Scientist: The target is the BAH domain of human DNA (cytosine-5)-methyltransferase 1: ETLEVGDCVSVIPDDSSKPLYLARVTALWEDSSNGQMFHAHWFCAGTDTVLGATSDPLELFLVDECEDMQLSYIHSKVKVIYKAPSENWAMEGGMDPESLLEGDDGKTYFYQLWYDQDYARFESPP

The starting antibody Fv, numbered sequentially along each chain, is: VH: QVQLVQSGAEVKKPGASVKVSCKASGYQHSGDQIHWVRQAPGQGLEWMGYIELRSGKTKYNEKFRGKATMTSDTSASTAYMELSSLRSDDTAVYYCARSFYPYKEFDYWGQGTTVTVSS VL: DIVMTQSPSTLSASVGDRVTITCKASQDISDLLAWYQQKPGKAPKLLISDATSLKSGVPSRFSGSGSGTEFTLTISSLQPDDFATYFCQQFLLGPFTFGQGTKLEIK

Structure prediction before any mutation:
């Protein structure tokens, strides 16, 4: 219902055959021509990387891609959590991996790595 | 409702340059990438590179670096591709095509611009 | 560069035939492949994204399959409107290369 900068969202695709896309909201404004707008900083799904079908459906990757969009394209708010790089991630303040898999309605995702699309490789976030 | 309209056909002499335009209309995404694709007569498709309309960020197929220069005018929602030092083997149809990050494939294409280089 | 090799280069077929076109990648590209149809004098038209996903408005007789290095476009019952040239394209790494094309001709 209420949207703030820093929130993450699922976005309605132009092509109904495509899955929902995930983004972080980095700006909100109102435009006299286009109405209510937001700036989306995209996440990359694992299926769009070299991992393909072996990827975790809840794991996202950071990419350097963004877009201005109308708020009407937002499907819902989602949670995207930074997964600390250790086996004790949940005990270090991260969400328990089991709770991520059980997520409240399939709306909780995580990221750990940046995906360099030019070289098809994963890197630590800057 | 996205539509890409390209500039008209060009006939040029060897050594000249040409600037092809691709105007996007209808719904526009700030992250839209406009790709350029070459098709020589009777030949297949060859990806030349892209430009992001908002940022002006470019990526070139190295084969065309130095031959093609891609620019944009964000206020006019228009991408441009300039071909320099034209030769007869630059004769081709040049297409622009759209993608934006969540869709990697080219879902909308311009009608093509025929560039003919002859002496 | 990732090389995309299509086979056959030319295919003759009759209305009603089942047609299969193959695209091979020089390296694993996951499912990051699209299929396009191009008629003479026209821009290509996107048929299939992500190797298997049929674009809205494309007839259901078109289907895509494959992952990794081998991909197939199938037309289950060829129609007169399907005589065209078909291209695959990979989207794993730039340059985003196309196959050389398969021309589908009436027999």

All structures and binding effects here are computed, not measured.

The first round is VH R54G/R98Y with VL S49W. VH Arg54 grazes target Asp68, VL Ser49 grazes target Lys18, and VH Arg98 has no steady contact. Would dropping this variant mean missing a better binder?

Colleague: No, drop it; predicted binding declines. The complex is too uncertain to show why.

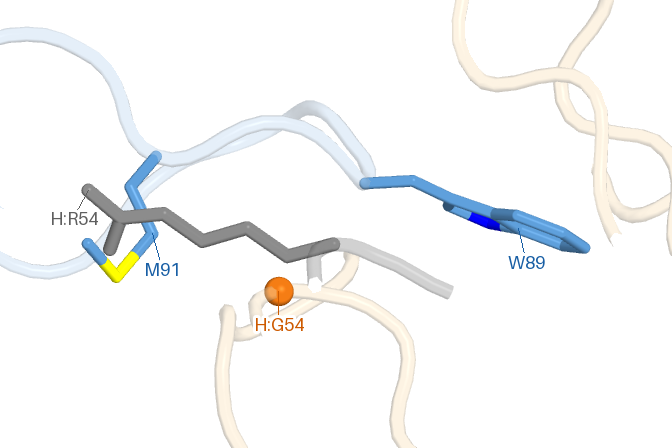
VH R54G near target Trp89 and Met91, with the old binder overlaid on the new pose, old side chain gray, new orange and target blue. Throughout, dashed lines are the polar contacts of just the one model drawn; the discussion ignores those that don't recur across predictions.

Scientist: In VH S30H/F100Y/P102I, the original serine hydrogen-bonds to target Asp68, the phenylalanine meets target Glu67, and the proline rests against target Tyr21 and Trp42. Keep or drop?

Colleague: Drop it; modelled binding suffers. No reliable pose emerges, though bulkier residues might crowd these contacts.

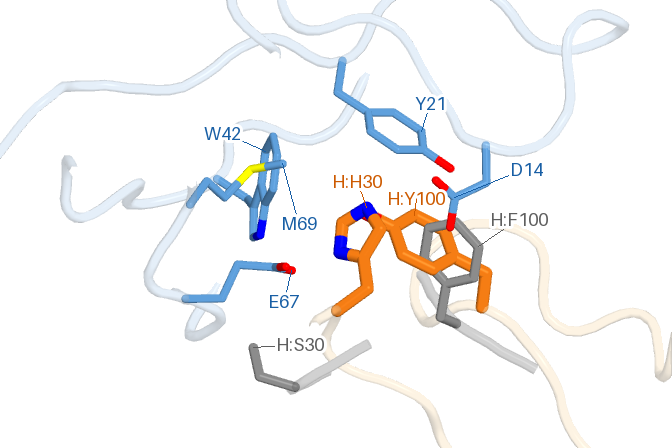
VH S30H/F100Y, overlaid, with target Asp14, Tyr21, Trp42 and Glu67.

Scientist: VH H29F/Q33Y replaces a histidine hydrogen-bonded to target Asp14 and Glu67, and a glutamine brushing target Glu65. Is binding preserved?

Colleague: No, it's predicted to fall. Without a dependable structure, neither change can be blamed.

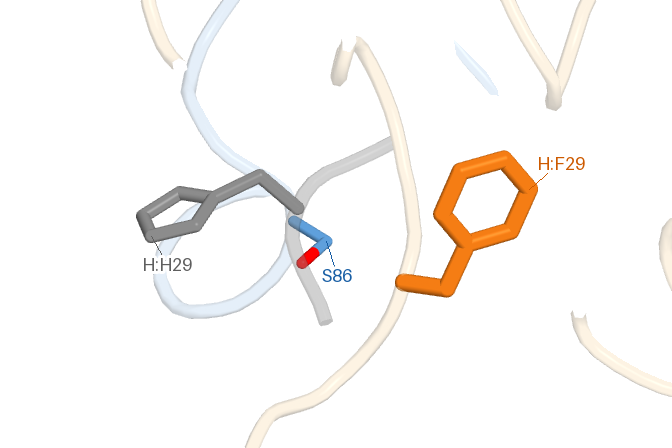
VH H29F, overlaid, with target Ser86.

Scientist: VL Lys55 forms a salt bridge with target Asp15, and VL Leu93 lies against target Asp118, Tyr119 and Ala120. How does VL K55N/L93I affect binding strength?

Colleague: Predicted strength is about the same, so the start remains the running best. The bridge goes and the isoleucine reaches only target Ala120, but a new hydrogen bond from VH Gln33 to target Glu65 may compensate.

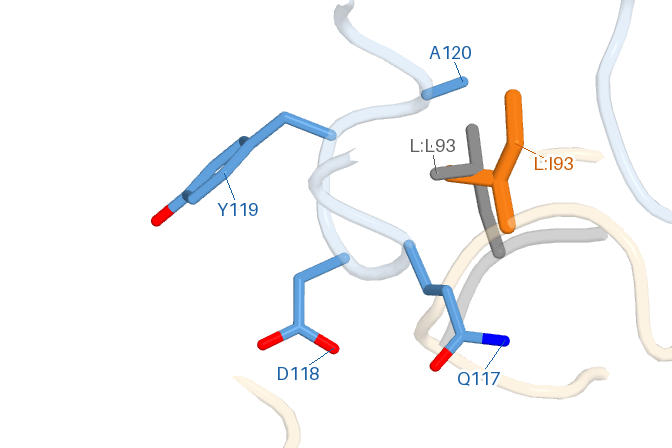
VL L93I with target Asp118, Tyr119 and Ala120.

Scientist: VH Ser30 bonds to target Asp68, VH Tyr103 contacts target Pro13, Asp14, Lys18 and Tyr21, and VH Lys104 skims target Asp48 and Gln117. Would VH S30H/Y103N/K104H lose grip?

Colleague: Yes, its grip is expected to loosen. Its placement is unclear, but losing the tyrosine's broad contact may contribute.

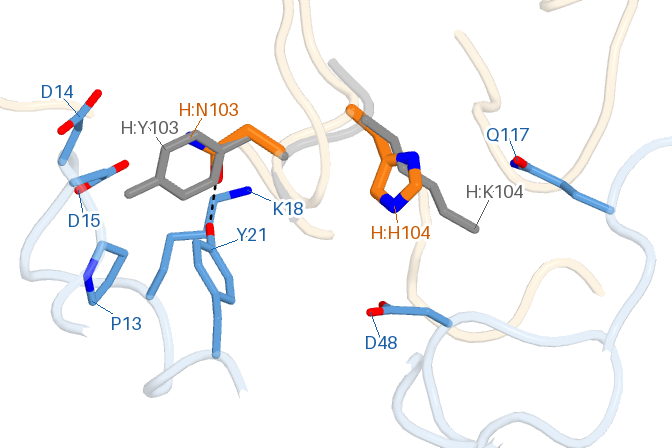
VH Y103N/K104H with target Asp14, Lys18, Tyr21 and Asp48.

Scientist: Next is VH K59H/P102V with VL L92M. The lysine pairs with target Asp118, the proline meets target Tyr21 and Trp42, and the leucine meets target Val50. Would I miss a better binder by dropping it?

Colleague: No, computed binding declines. The geometry is unresolved, so a lost charge pair is only a guess.

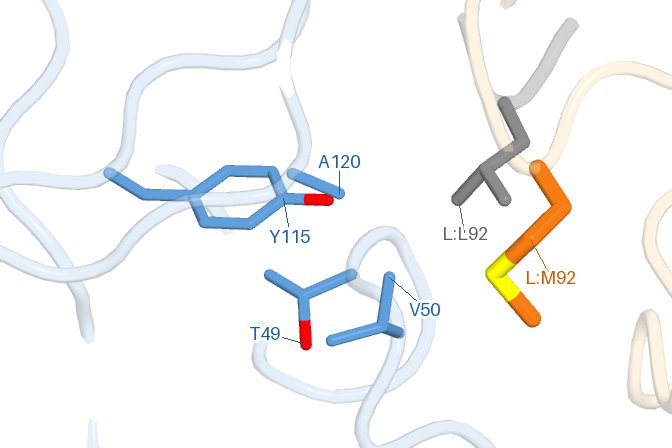
VL L92M with target Val50 and Ala120.

Scientist: VH Glu52 sits near target Glu65, VH Tyr101 contacts target Trp42, Val63 and Glu65, and VH Pro102 contacts target Tyr21 and Trp42. Would you keep VH E52K/Y101F/P102L?

Colleague: Keep it; predicted binding improves, making it the running best. The pose shifts, and VH Lys52 forms a salt bridge with target Glu65 and a hydrogen bond to the target's Asp64 backbone. VH Phe101 retains the tyrosine's contacts and adds target Gln117, while VH Leu102 meets target Tyr21 and Cys44. Turning repulsion into attraction probably helps, though no change is isolated.

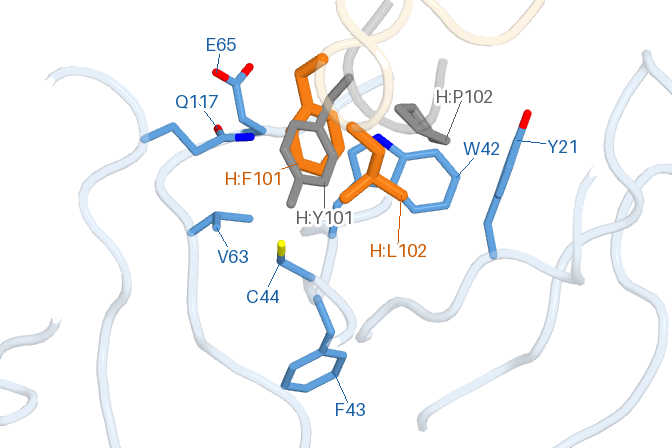
VH Y101F/P102L with target Tyr21, Trp42, Cys44 and Gln117.

Scientist: VH Gln28 grazes target Glu67 and Tyr73. VL Asp50 pairs with target Lys18 but sits near target Asp48, and VL Leu92 touches target Val50. Is binding preserved with VH Q28M and VL D50F/L92F?

Colleague: No, it's predicted to fall sharply, with no trustworthy pose. The lost salt bridge or added bulk could be responsible.

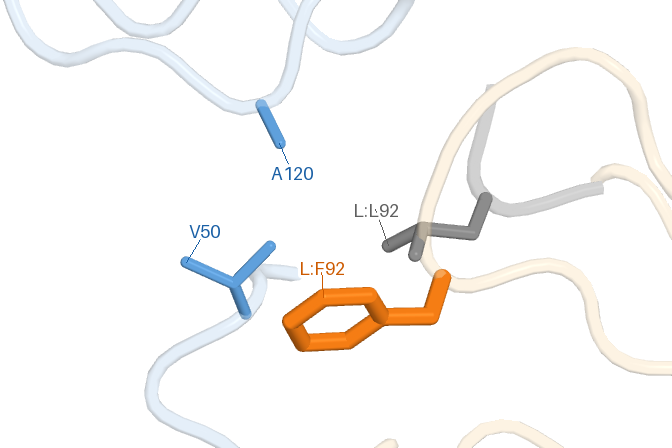
VL L92F with target Val50 and Ala120.

Scientist: VH Gln33 now hydrogen-bonds to target Glu65, and VL Leu93 rests on target Tyr119 and Ala120. What is the impact of VH Q33Y with VL L93W?

Colleague: Computed binding strength drops greatly. The arrangement is uncertain; perhaps one or both large rings fail to fit.

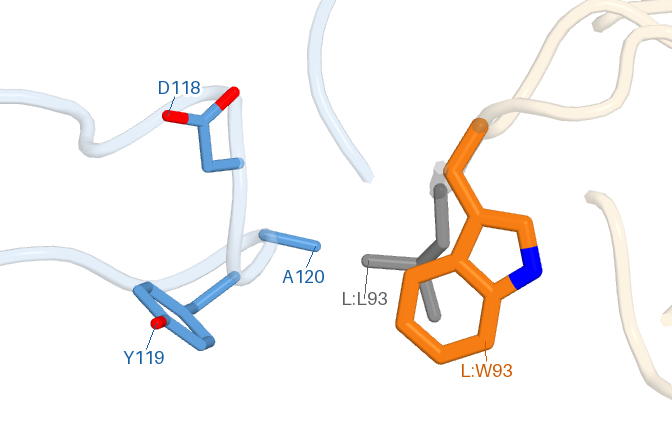
VL L93W with target Asp118, Tyr119 and Ala120.

Scientist: Take VH Q28Y/F101N with VL K55R. The glutamine skims target Glu67 and Tyr73, the phenylalanine covers target Trp42, Val63, Glu65 and Gln117, and the lysine brushes target Asp15. Would it lose grip?

Colleague: No, its modelled grip is about the same, and it isn't carried forward. VH Asn101 contacts only target Glu65 and Glu67. VH Tyr28 gains target Tyr73 and VL Arg55 bridges to target Asp15, possibly offsetting the lost hydrophobic contact.

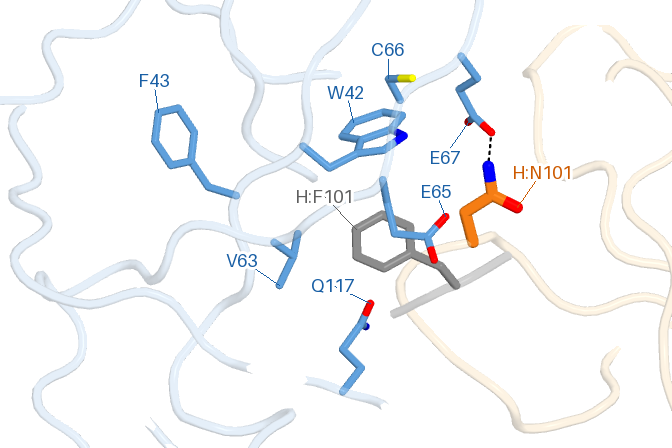
VH F101N with target Trp42, Val63, Glu65 and Glu67.

Scientist: In VH Q28T/H29F/K57R, that same glutamine goes, along with a histidine now against target Tyr73 and a lysine paired with target Asp64. Would dropping it cost me a better binder?

Colleague: No, predicted binding declines. VH Arg57 bridges to target Asp64 and Asp118, but VH Thr28 has no steady contact and VH Phe29 only grazes target Glu67. Their loop's looser fit may outweigh the extra bridge.

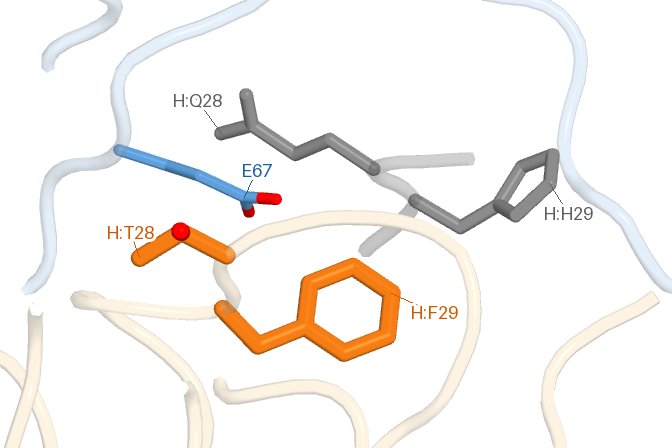
VH Q28T/H29F, overlaid, with target Glu67.

Scientist: VH Y27N removes a tyrosine that just reaches target Gln70. Keep or drop?

Colleague: Either way; predicted binding hardly moves, so the running best stays. The pose shifts and the asparagine hydrogen-bonds to target Tyr73, with gains and losses elsewhere apparently cancelling.

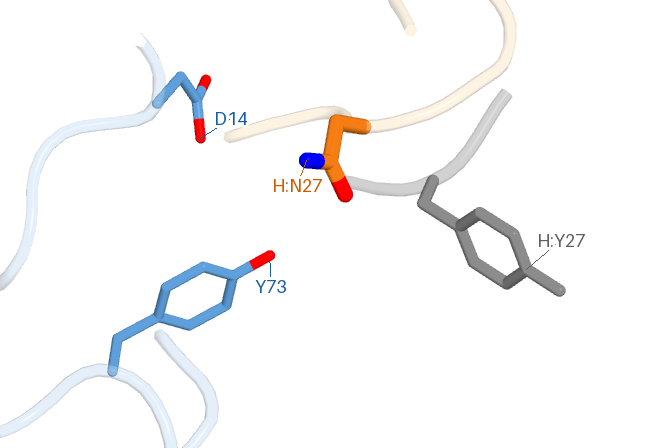
VH Y27N, overlaid, with target Asp14 and Tyr73.

Scientist: Is binding preserved with VH H29F alone, replacing the histidine against target Tyr73?

Colleague: Yes, essentially preserved in the prediction, though the change isn't adopted. The ring meets target Val11, Tyr21 and Met69, but contacts lost elsewhere with target Glu65 and Glu67 may balance that.

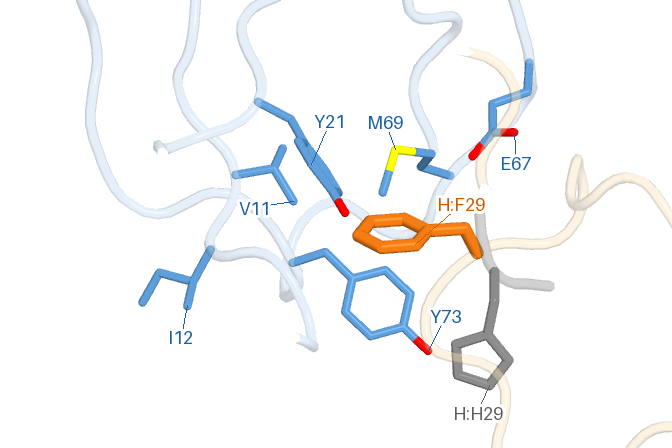
VH H29F with target Val11, Tyr21, Met69 and Tyr73.

Scientist: VH H29F/K52S/Y103F replaces that histidine, the lysine holding target Asp64 and Glu65, and the tyrosine against target Lys18 and Tyr21. What happens to binding strength?

Colleague: It's predicted to decrease. VH Phe29 finds a hydrophobic patch including target Trp42 and Met69, and VH Phe103 meets target Tyr21 and Asp48, but VH Ser52 has no lasting contact. The missing salt bridge is a plausible cause.

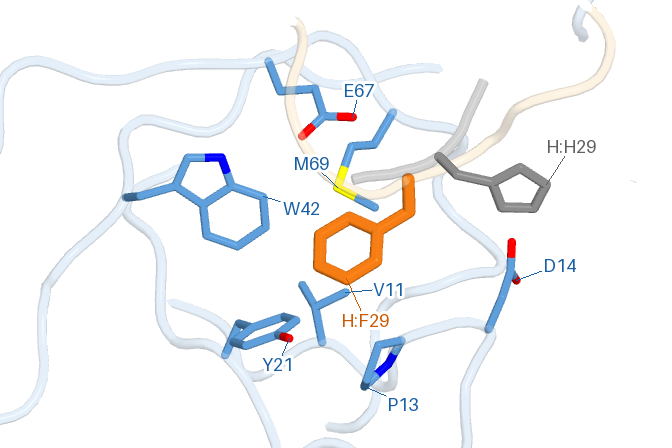
VH H29F with target Val11, Pro13, Tyr21, Trp42 and Met69.

Scientist: VH Arg98 has no steady target contact. Would VH R98K lose grip?

Colleague: Yes, its computed grip loosens. The lysine has no steady contact either, so direct contacts don't explain it. Arginine may support the loop's shape.

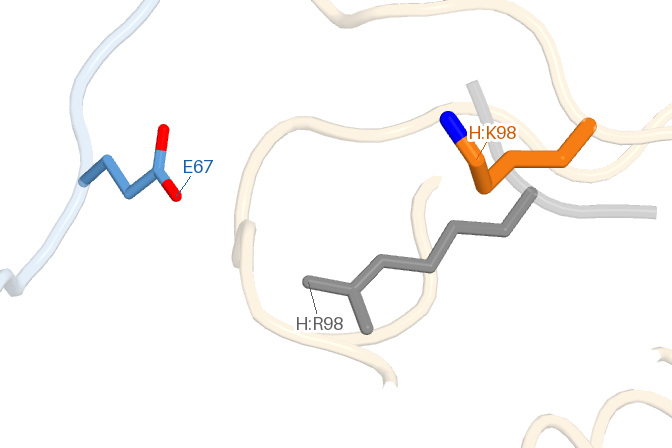
VH R98K with target Glu67.

Scientist: Next is VH H29F/L102P with VL G94I. The histidine touches target Tyr73, the leucine meets target Tyr21 and Cys44, and the glycine grazes target Asp118. Would dropping it mean missing a better binder?

Colleague: Yes, keep it; it's predicted to bind better and becomes the running best. VH Phe29 contacts target Asp14, Glu67 and Met69, and the restored VH Pro102 meets target Tyr21 and Asp48. VL Ile94 lies against target Asp118 and Tyr119, bonding backbone to backbone with the former. It may fill space that glycine leaves empty, but the three changes share the credit.

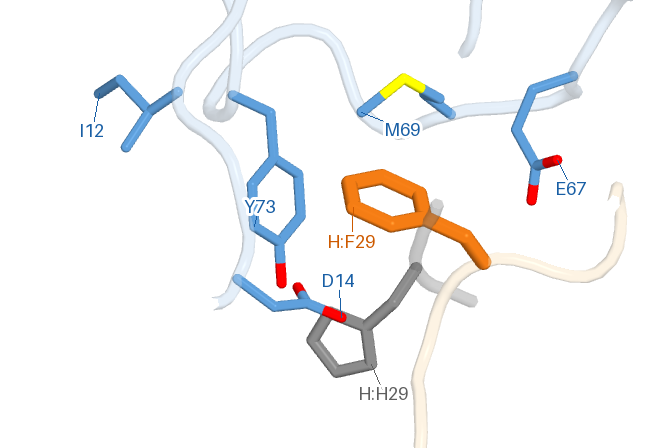
VH H29F with target Asp14, Glu67, Met69 and Tyr73.

Scientist: The VH Gly31 backbone hydrogen-bonds to target Glu67, and VL Leu32 touches target Val50. Would you keep VH G31S with VL L32K?

Colleague: Keep it as the running best; modelled binding improves. The serine hydrogen-bonds to target Glu67 and the target's Cys66 backbone, and the lysine to the target's Thr47 backbone. Both seem to suit this polar surface, though their effects can't be separated.

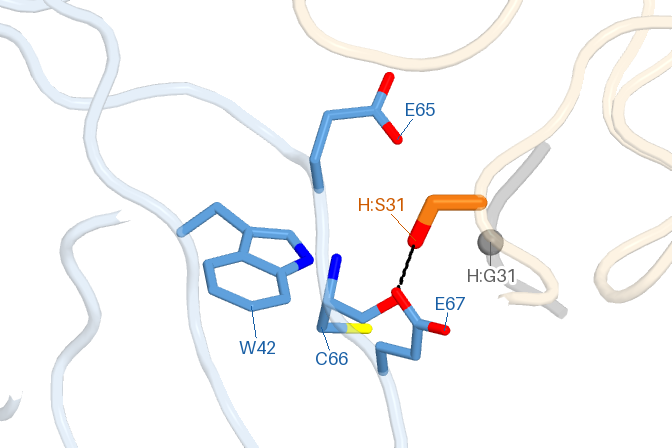
VH G31S with target Cys66 and Glu67.

Scientist: VH Phe29 now rests against target Pro13, Asp14, Glu67 and Met69. Would VH F29R lose grip?

Colleague: No, its predicted grip tightens slightly, so it's carried forward. Arginine forms salt bridges with target Asp14 and Glu67. Giving up hydrophobic contact in exchange may explain the small margin.

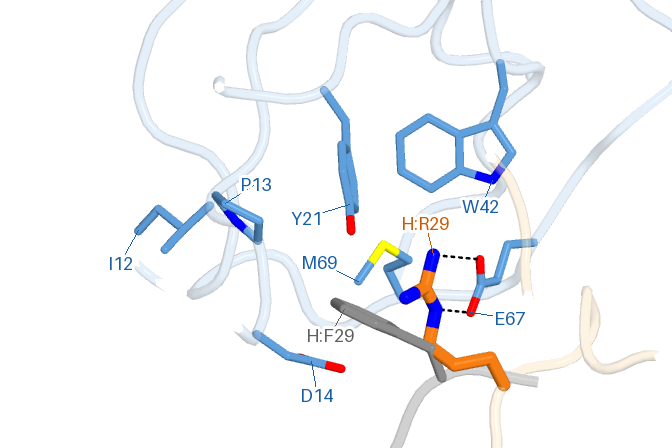
VH F29R with target Pro13, Asp14, Glu67 and Met69.

Scientist: Which design is best overall?

Colleague: The one with VH H29R/G31S/E52K/Y101F and VL L32K/G94I. Its modelled interface is confident, and it's predicted to bind far better than the start: VH: QVQLVQSGAEVKKPGASVKVSCKASGYQRSSDQIHWVRQAPGQGLEWMGYIKLRSGKTKYNEKFRGKATMTSDTSASTAYMELSSLRSDDTAVYYCARSFFPYKEFDYWGQGTTVTVSS VL: DIVMTQSPSTLSASVGDRVTITCKASQDISDKLAWYQQKPGKAPKLLISDATSLKSGVPSRFSGSGSGTEFTLTISSLQPDDFATYFCQQFLLIPFTFGQGTKLEIK

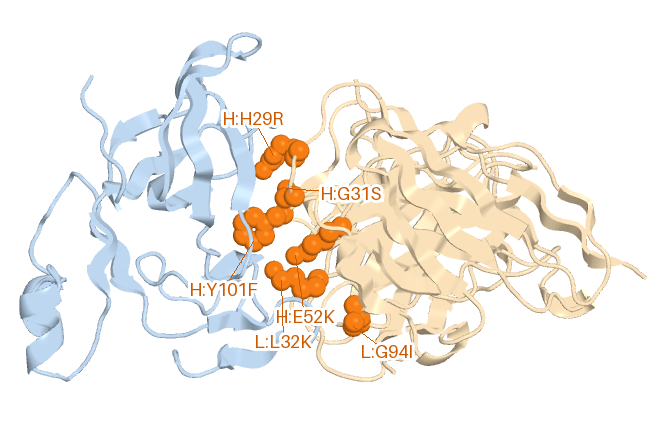
The final complex, target pale blue and binder pale orange, with side chains differing from the start as orange spheres.

Scientist: What does this target want from a binder?

Colleague: The predictions favor positive charges facing its acidic surface: VH Arg29 at target Asp14 and Glu67, VH Lys52 at target Glu65, and VH Lys57 at target Asp64. They favor rings at VH Phe101, Pro102 and Tyr103, spanning target Trp42 and Tyr21, although a variant with VH Asn101 ties. Aliphatic VL Leu92, Leu93 and Ile94 cover target Val50 and Asp118 to Ala120, and polar VH Ser31 and VL Lys32 are favored as a pair.

They argue against replacing VH Arg98, even with lysine. More tentatively, since these changes come in groups, they disfavor an acidic or short side chain at VH 52, losing VH Tyr103, and large aromatics at VH 33 or VL 50, 92 and 93.